The problem at this site is to cover a greasy patch without running afoul of the charges around it. The target, an alpha-L-rhamnosidase C-terminal domain-containing protein from Streptomyces, presents strands rich in leucine, valine and tryptophan, bordered by aspartates, arginines and exposed backbone groups. The binder is a nanobody (VHH), numbered sequentially along its chain, as is the target. All structures and changes in binding described here come from computation, not from experiment.

Target sequence: MNQTAESVGYRQLEIAPAVVGDLSHASGSYRTPQGVVSSAWNKDDRGRLTLKVGVPVGSTALVRVPADPQDHVTAHGSSRPTSEGRTADTANYRVGAGRYTFTVG

Starting nanobody: QVQLQESGGGLVQAGGSLRLSCAASGSISSALFLGWYRQAPGKLRELVAAIIFGGGEKYADSVKGRFTISRDNAKNTVYLQMNSLKAEDTAVYYCNAVLARRGRVHDYWGQGTQVTVSS

The predicted pose of the binder on its target:
Amino acid sequence: MNQTAESVGYRQLEIAPAVVGDLSHASGSYRTPQGVVSSAWNKDDRGRLTLKVGVPVGSTALVRVPADPQDHVTAHGSSRPTSEGRTADTANYRVGAGRYTFTVG
Amino acid sequence: QVQLQESGGGLVQAGGSLRLSCAASGSISSALFLGWYRQAPGKLRELVAAIIFGGGEKYADSVKGRFTISRDNAKNTVYLQMNSLKAEDTAVYYCNAVLARRGRVHDYWGQGTQVTVSS
Repeated sequence: MNQTAESVGYRQLEIAPAVVGDLSHASGSYRTPQGVVSSAWNKDDRGRLTLKVGVPVGSTALVRVPADPQDHVTAHGSSRPTSEGRTADTANYRVGAGRYTFTVG
Repeated sequence: QVQLQESGGGLVQAGGSLRLSCAASGSISSALFLGWYRQAPGKLRELVAAIIFGGGEKYADSVKGRFTISRDNAKNTVYLQMNSLKAEDTAVYYCNAVLARRGRVHDYWGQGTQVTVSS
């Protein structure tokens, strides 16, 4: 995989005795011929996932949102994401160019 | 709960290679973050390598070109291939997975595997 932009969310510092804190966010990107595909996730103060995805003009993407089958997923963005079903551990959406937000909870 | 178990550590001479494995008791295919950390005695735990949701890989500067993280989703296993090992790579190596389960984001850690590089 060709990583062109670097962003790893901060870990809570290891201030307590030798215990690594939870990772609260991370982001990544991937360059394609049509431009940069980006993703970023964060965990809110109740532990819920928010995933943000950017898709370049001229592209579509299949977004496999981490979610259990009974989790509620809210999906919205520049255009209406199209649900393409679920697996045991994802909810799948097809999106066109633009920016999108998925929440799981 | 997902459990992580590392294996493949041991004693190796400088310049040698080891491959660490981290077997998960559940699916890692949709993981938000899969990582290897290490901690030497008296040192802080440091990130060595990670696979980030969206396909990106990150490496500590000290291991770039020598270590490679990978995964096999069918086996729910994360690997760390460690080549050209140096004495400073001696540490306990820990596997970490960040997964979304039951609508919440969870961190999971293995118990660690010792890697000792002799000069």

In the starting model, CDR1 hydrogen-bonds to the target's Asp89 and rests on its Leu23, Trp41 and Leu49. CDR2 places Phe53 against the target's Leu51 and Pro66, while CDR3 runs past the target's Asp68, Asp71 and Gly47. Each step applies one or more substitutions to the template, meaning the best design so far, and is judged against it.

The first step, K58H in CDR2, is predicted to be neutral. The binder's Lys58 lies against the target's Val8, whereas histidine meets Leu13 instead. The pose shifts, the framework residues Arg45 and Trp109 leave the target's Val20, and the binder's Arg104 comes near the like-charged Arg46 of the target. None of this adds up to a clear difference, and the template keeps lysine.

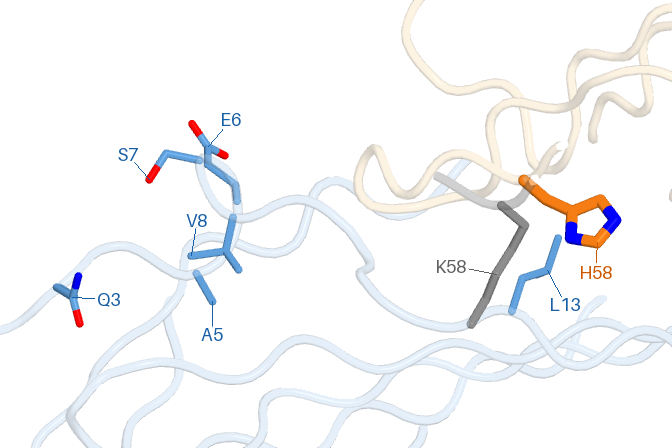
K58H near the target's Val8 and Leu13, with the old side chain in gray, the new one in orange and target residues in blue. The close-ups each come from a single predicted structure, whose polar contacts are dashed; the discussion ignores those that don't recur across predictions.

G55D, also in CDR2, is predicted to diminish binding sharply. Gly55 only grazes the target's Met1, and the aspartate variant cannot be placed reliably, so there are no new contacts to read. The loop may depend on glycine's small size or backbone freedom. The substitution is dropped.

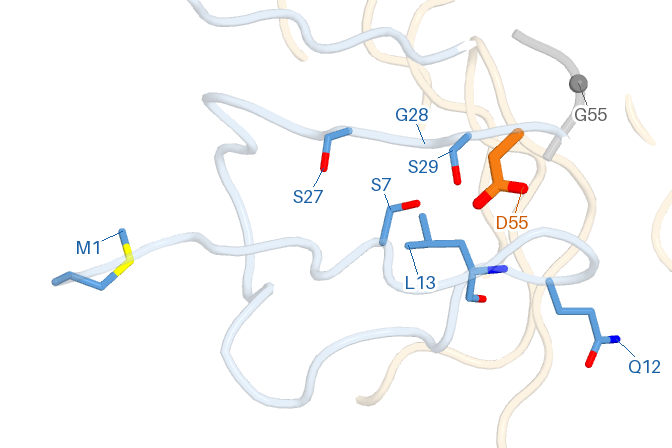
G55D with the target's Met1, Ser27, Gly28 and Ser29.

With L32I in CDR1, the design comes out far behind in the prediction. The binder's Leu32 lies on the target's Trp41 and Leu49 and hydrogen-bonds to Trp41 through its backbone. Isoleucine is just as greasy, yet yields no dependable model of the complex. It branches closer to the backbone, which may spoil this fit, and leucine stays.

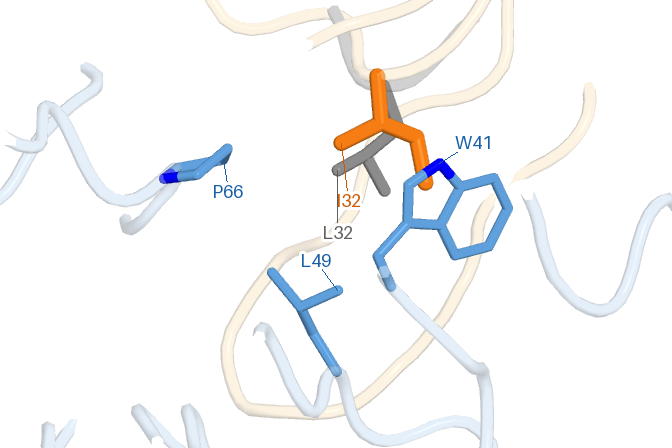
L32I laid onto the earlier design's pose, beside the target's Trp41, Leu49 and Pro66.

F33M, at the next CDR1 position, gives a poorer predicted binder. Methionine still reaches the target's Leu23, as phenylalanine does, but the pose moves and the binder's Arg45 and Trp109 lose their hold on the target's Val20. A flexible chain probably seats the nanobody less well than a flat ring. The template is unchanged.

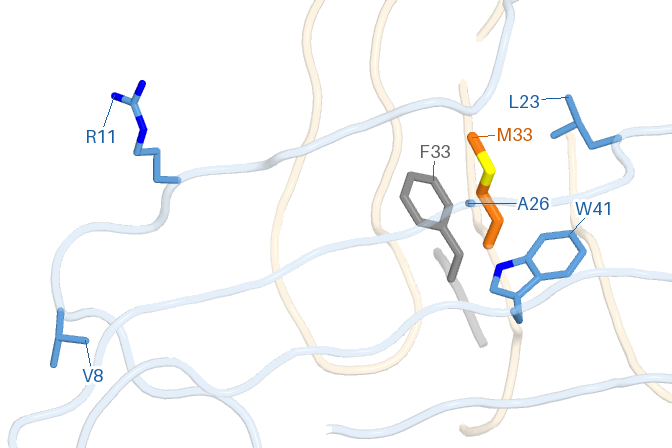
F33M among the target's Val8, Leu23, Ala26 and Trp41.

R102P in CDR3 is predicted to be strongly deleterious. The binder's Arg102 hydrogen-bonds to the target's Asp68 through its backbone, and the proline variant has no trustworthy pose. Proline lacks an amide hydrogen and restricts the loop's shape, either of which could disrupt that contact. Arginine is retained.

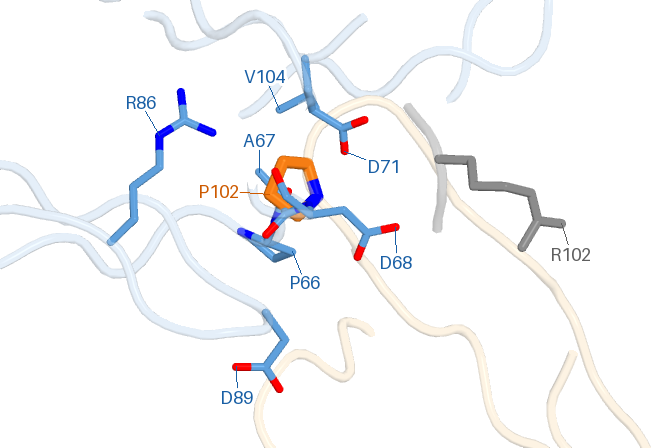
R102P laid onto the earlier design's pose, near the target's Pro66, Asp68 and Asp71.

Combining I52W and G54D in CDR2 produces a much poorer predicted binder. Ile52 brushes the target's Ser7, Val8, Ala26 and Ser27, and Gly54 brushes its Ser39. The variant's placement is too uncertain to interpret. The bulky ring, the new charge or both could be responsible, and neither is carried forward.

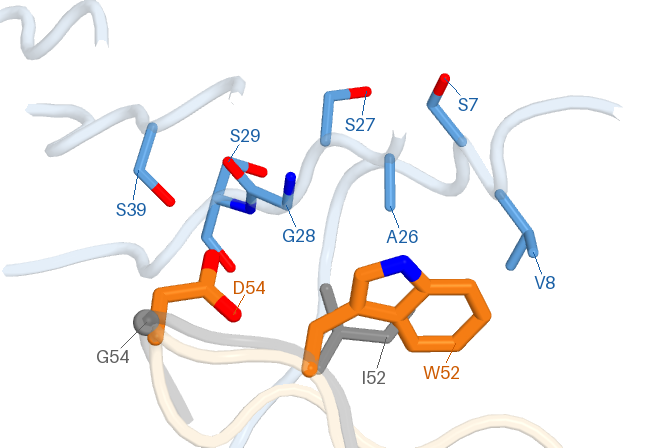
I52W and G54D laid onto the earlier design's pose, with the target's Val8, Ala26, Ser27 and Ser39.

L32T in CDR1 together with G55A in CDR2 also falls far behind in the prediction, again without a reliable pose. Threonine branches near the backbone, as isoleucine does, and offers less nonpolar surface to the target's Trp41 and Leu49. However, a substitution at position 55 has already been costly on its own, so the blame cannot be assigned. Both are discarded.

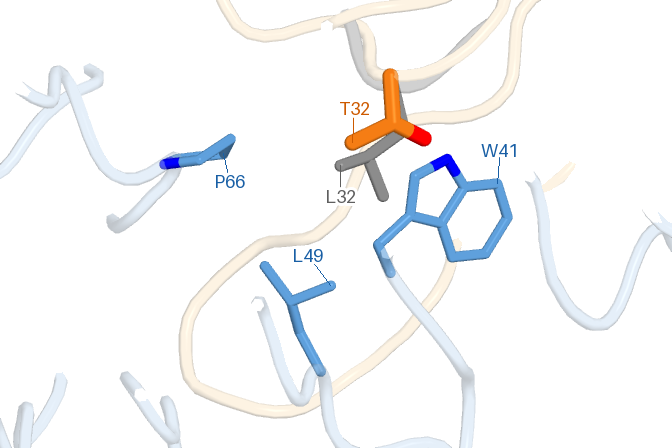
L32T laid onto the earlier design's pose, next to the target's Trp41, Leu49 and Pro66.

The step pairing F33W in CDR1 with G54M in CDR2 is predicted to boost binding greatly. Trp33 keeps phenylalanine's contact with the target's Leu23 and extends to Val8 and Ala26. Met54 reaches the target's Val53 and Val63, where glycine had no side chain to offer. The binder's Ile52 now rests on the target's Ser27, and Gly55 forms a backbone-to-backbone hydrogen bond with the target's Ser29, although the binder's Ser30 gives up a hydrogen bond to Asp89 and its Trp109 leaves Val20. Covering more nonpolar surface is a likely explanation, but the two substitutions cannot be credited separately. Both enter the template.

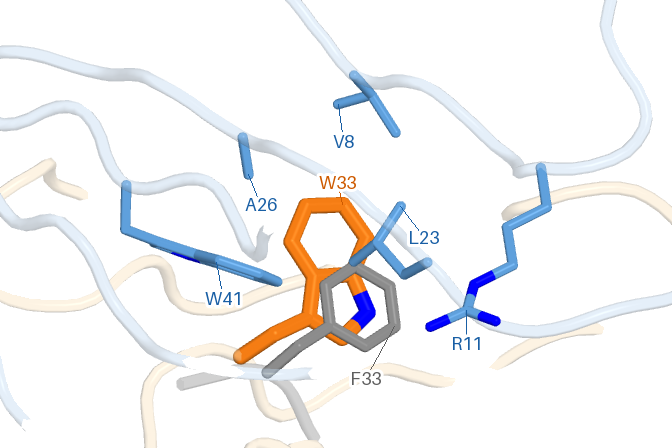
F33W with the target's Val8, Leu23, Ala26 and Trp41.

G56L in CDR2 is predicted to diminish binding severely. Glycine hardly meets the target's Ser29 and Tyr30, while leucine presses on both and on Gly28. In exchange, the binder's Trp33 loses Val8, its Ile52 loses Ser27, and its Phe53 loses a backbone hydrogen bond to Ser39. The added bulk seems to displace more useful contacts, so Gly56 remains.

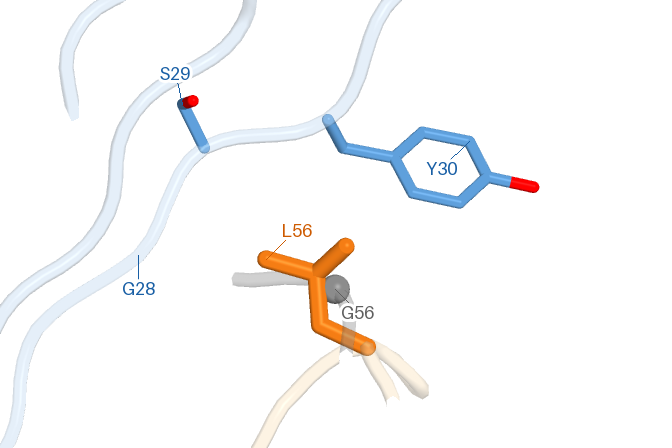
G56L against the target's Gly28, Ser29 and Tyr30.

D107S in CDR3 comes out ahead in the prediction. In the template, Asp107 makes a salt bridge with the target's Lys43 and a hydrogen bond to the backbone of Leu23, but it also sits against the target's negatively charged Asp22. Serine keeps only the contact with Asp22, and the binder's Val105 slips off the target's Trp41. Relief of charge repulsion apparently outweighs these losses. Ser107 joins the template.

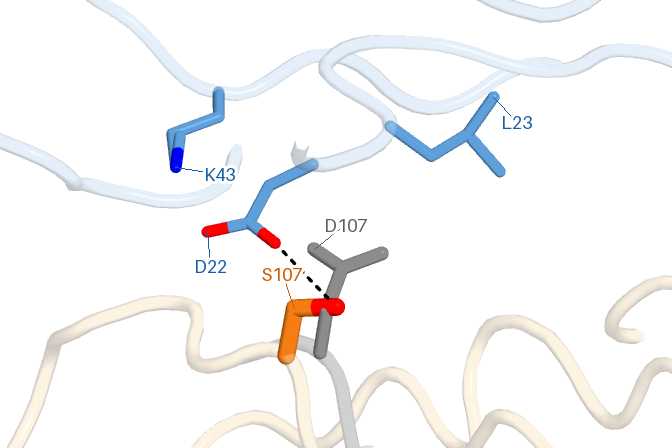
D107S beside the target's Asp22, Leu23 and Lys43.

G55N yields a far poorer predicted binder. The backbone hydrogen bond between the binder's Gly55 and the target's Ser29 disappears, and asparagine merely skims the target's Gln3. Met54 trades the target's Val63 for Ser39, and a new contact between framework Tyr37 and the target's Tyr10 does not compensate. Even an uncharged side chain appears to unsettle this part of CDR2, and glycine is kept.

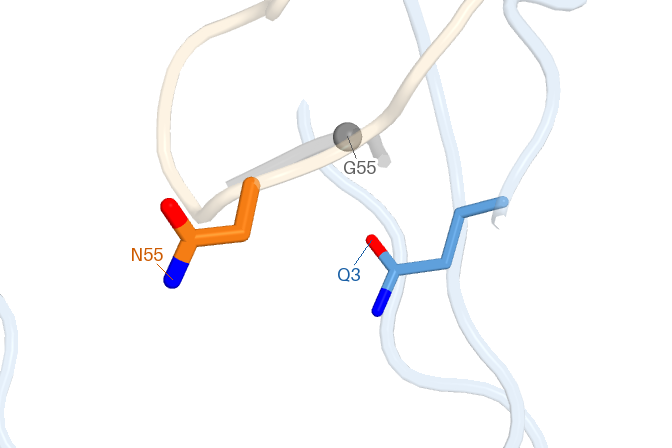
G55N near the target's Gln3, with the old binder laid onto the new pose.

A100L in CDR3 is predicted to be beneficial. Alanine rests only on the target's Pro66, whereas leucine also reaches its Leu49, Ala67 and Val104, with no contacts lost elsewhere. The larger side chain probably fills a nonpolar recess that alanine leaves partly empty. The template now carries Trp33, Met54, Leu100 and Ser107.

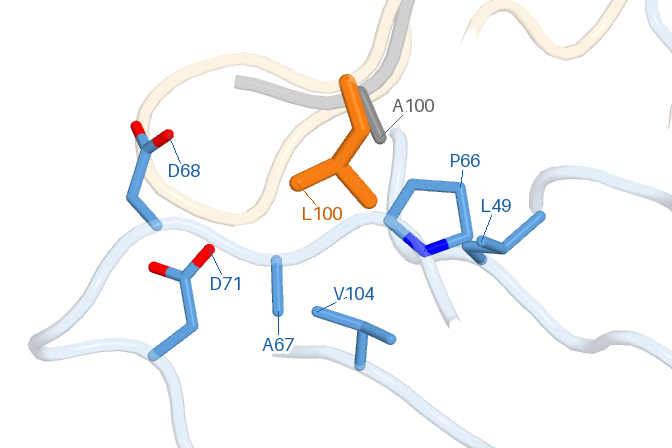
A100L among the target's Leu49, Pro66, Ala67 and Val104.

Making F53Y and G55L together in CDR2 is predicted to diminish binding. Tyr53 stays on the target's Leu51 and Pro66 and hydrogen-bonds to the backbone of Arg64, but loses phenylalanine's backbone bond to Ser39. Leu55 gives up the bond to the target's Ser29 for one to Arg11 and spreads over Leu13, Ser27, Gly28, Tyr30 and Ser39. In CDR1, Leu32 loses its hydrogen bond to the target's Trp41, while Ser30 regains one to Asp89. The many new contacts seem not to repay the broken ones, though the two effects cannot be separated. Neither substitution is adopted.

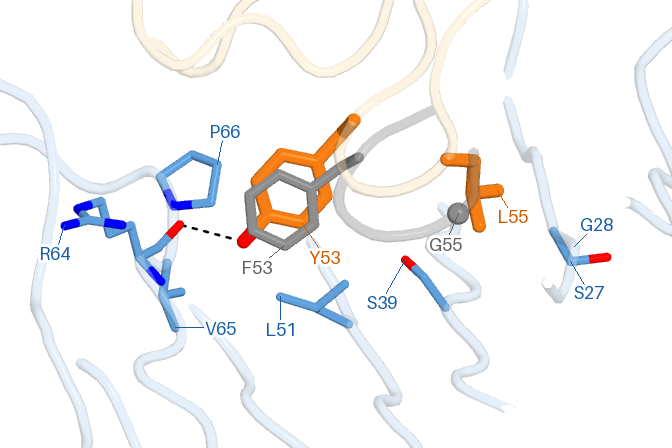
G55L and F53Y with the target's Ser27, Gly28, Ser39, Leu51, Arg64 and Pro66.

K58L in CDR2, combined with L100A in CDR3, is predicted to be highly deleterious. Leu58 settles on the target's Ser7 and Val8, where lysine by now makes only a glancing contact. Ala100 withdraws from the recess, scarcely touching the target's Leu49 and Pro66. The binder's Gly55 also loses its bond to Ser29, and Met54 loses Val63. Undoing the earlier gain at position 100 probably explains part of the drop, and Leu58 may add to it. The template stands.

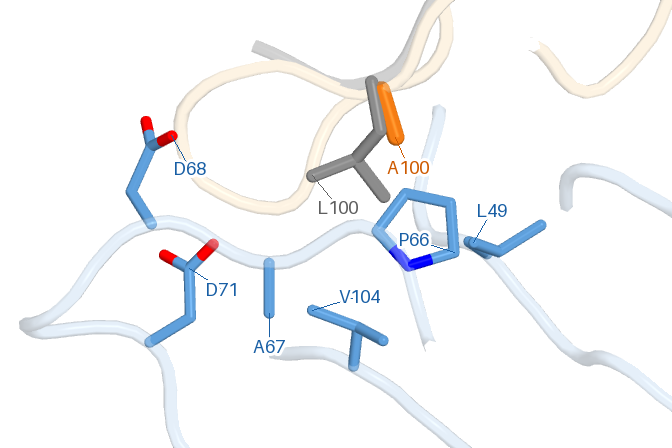
L100A with the target's Leu49, Pro66, Ala67 and Val104.

A design with F53L in CDR2 and V105T in CDR3 comes out behind in the prediction. Leu53 preserves the backbone bond to the target's Ser39 and the contacts with Leu51 and Pro66, but falls short of Arg64. Thr105, like valine, lies on the target's Lys43 and Leu49 and pairs its backbone with Gly47. The cost could come from losing the ring, from putting a hydroxyl beside Leu49, or from both. Phe53 and Val105 stay.

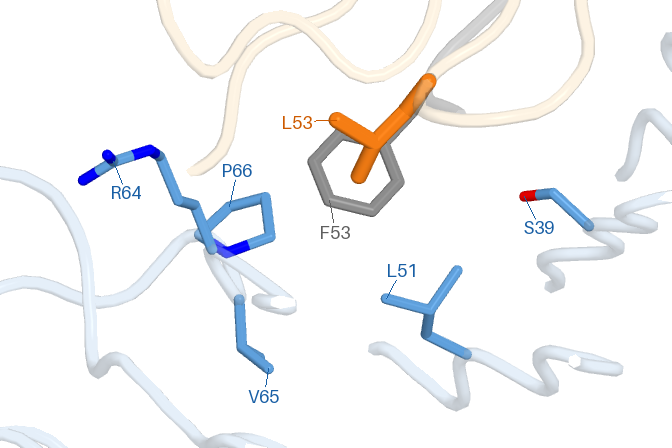
F53L near the target's Ser39, Leu51, Arg64 and Pro66.

G55S makes for a poorer predicted binder. Serine touches the target's Gly28 but forfeits the backbone bond to Ser29, while the binder's Ile52 and Phe53 come away from the target's Ser27 and Arg64, respectively. Every variant with a side chain at position 55 has lost ground, which suggests that the loop needs glycine's close approach or unusual backbone angles. Serine is not kept.

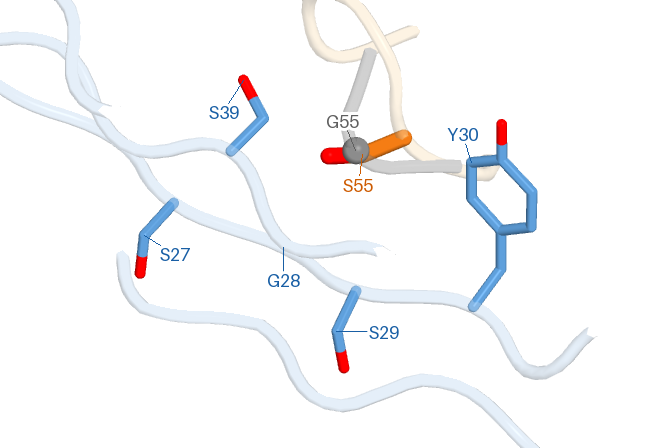
G55S beside the target's Ser27, Gly28, Ser29 and Tyr30.

S107N in CDR3 leaves predicted binding essentially unchanged. Serine is only lightly in contact with the target's Asp22 in this template, while asparagine lies on Asp22 and Leu23 and restores the hydrogen bond to the Leu23 backbone. Asparagine resembles aspartate without the charge, so the tie supports the idea that charge was the trouble here. The template keeps serine.

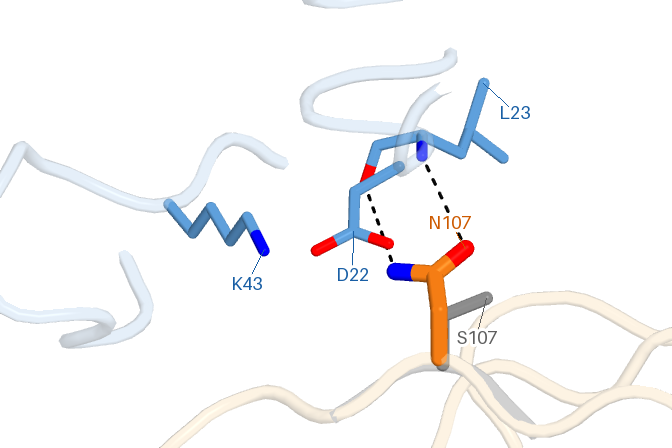
S107N with the target's Asp22, Leu23 and Lys43.

R101M in CDR3 is predicted to be neutral. Arginine and methionine alike only graze the target's Asp68, so the positive charge seems to contribute little. The binder's Ser30 loses a hydrogen bond to the backbone of Asp89 and its Leu32 leaves Pro66, without a clear penalty. Arg101 is retained.

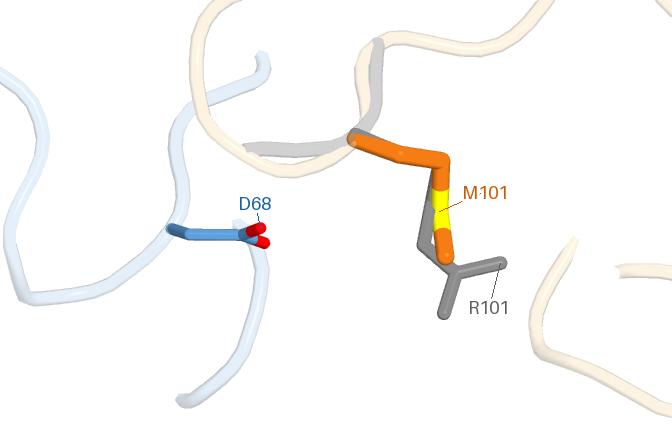
R101M near the target's Asp68.

The best design overall is the template reached with A100L, which also carries F33W, G54M and D107S. It is a far better predicted binder than the starting nanobody, and its interface is modelled with confidence.

Final nanobody: QVQLQESGGGLVQAGGSLRLSCAASGSISSALWLGWYRQAPGKLRELVAAIIFMGGEKYADSVKGRFTISRDNAKNTVYLQMNSLKAEDTAVYYCNAVLLRRGRVHSYWGQGTQVTVSS

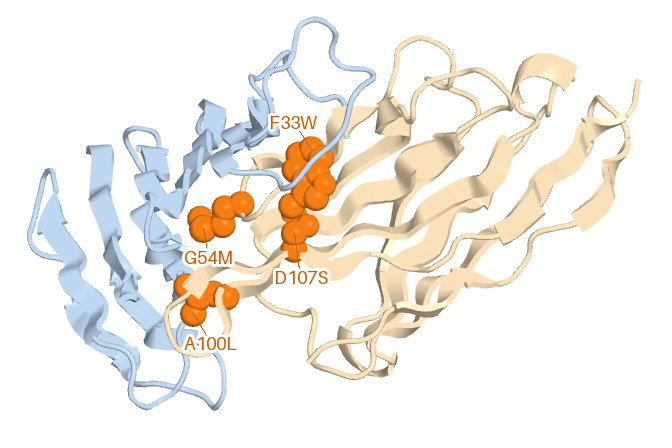
The whole final complex, with the target in pale blue, the binder in pale orange and the side chains that differ from the start as orange spheres.

The predictions favor a binder that covers this target's nonpolar patches with well-fitted side chains. That means leucine at position 32 against the target's Trp41 and Leu49, and leucine at 100 in the recess lined by Leu49, Pro66, Ala67 and Val104. It also means an aromatic ring at 33 over the target's Leu23, with the best result coming from Trp33 paired with Met54, which reaches the target's Val53 and Val63. The binder's Phe53 and Val105 are worth keeping, although their replacements were tried only in combination.

Around this core, the favored design keeps backbone hydrogen bonds from binder positions 32, 53, 55, 102 and 105 to the target's Trp41, Ser39, Ser29, Asp68 and Gly47, respectively, along with the CDR1 serines facing Asp89. Positions 55 and 56 do best as glycine, and 107 as an uncharged polar residue such as serine or asparagine. Histidine at 58 and methionine at 101 make little difference. The predictions argue against branching near the backbone at 32, proline at 102, a negative charge beside the target's Asp22, and any added bulk in CDR2 that wins contacts at the expense of the backbone hydrogen bonds.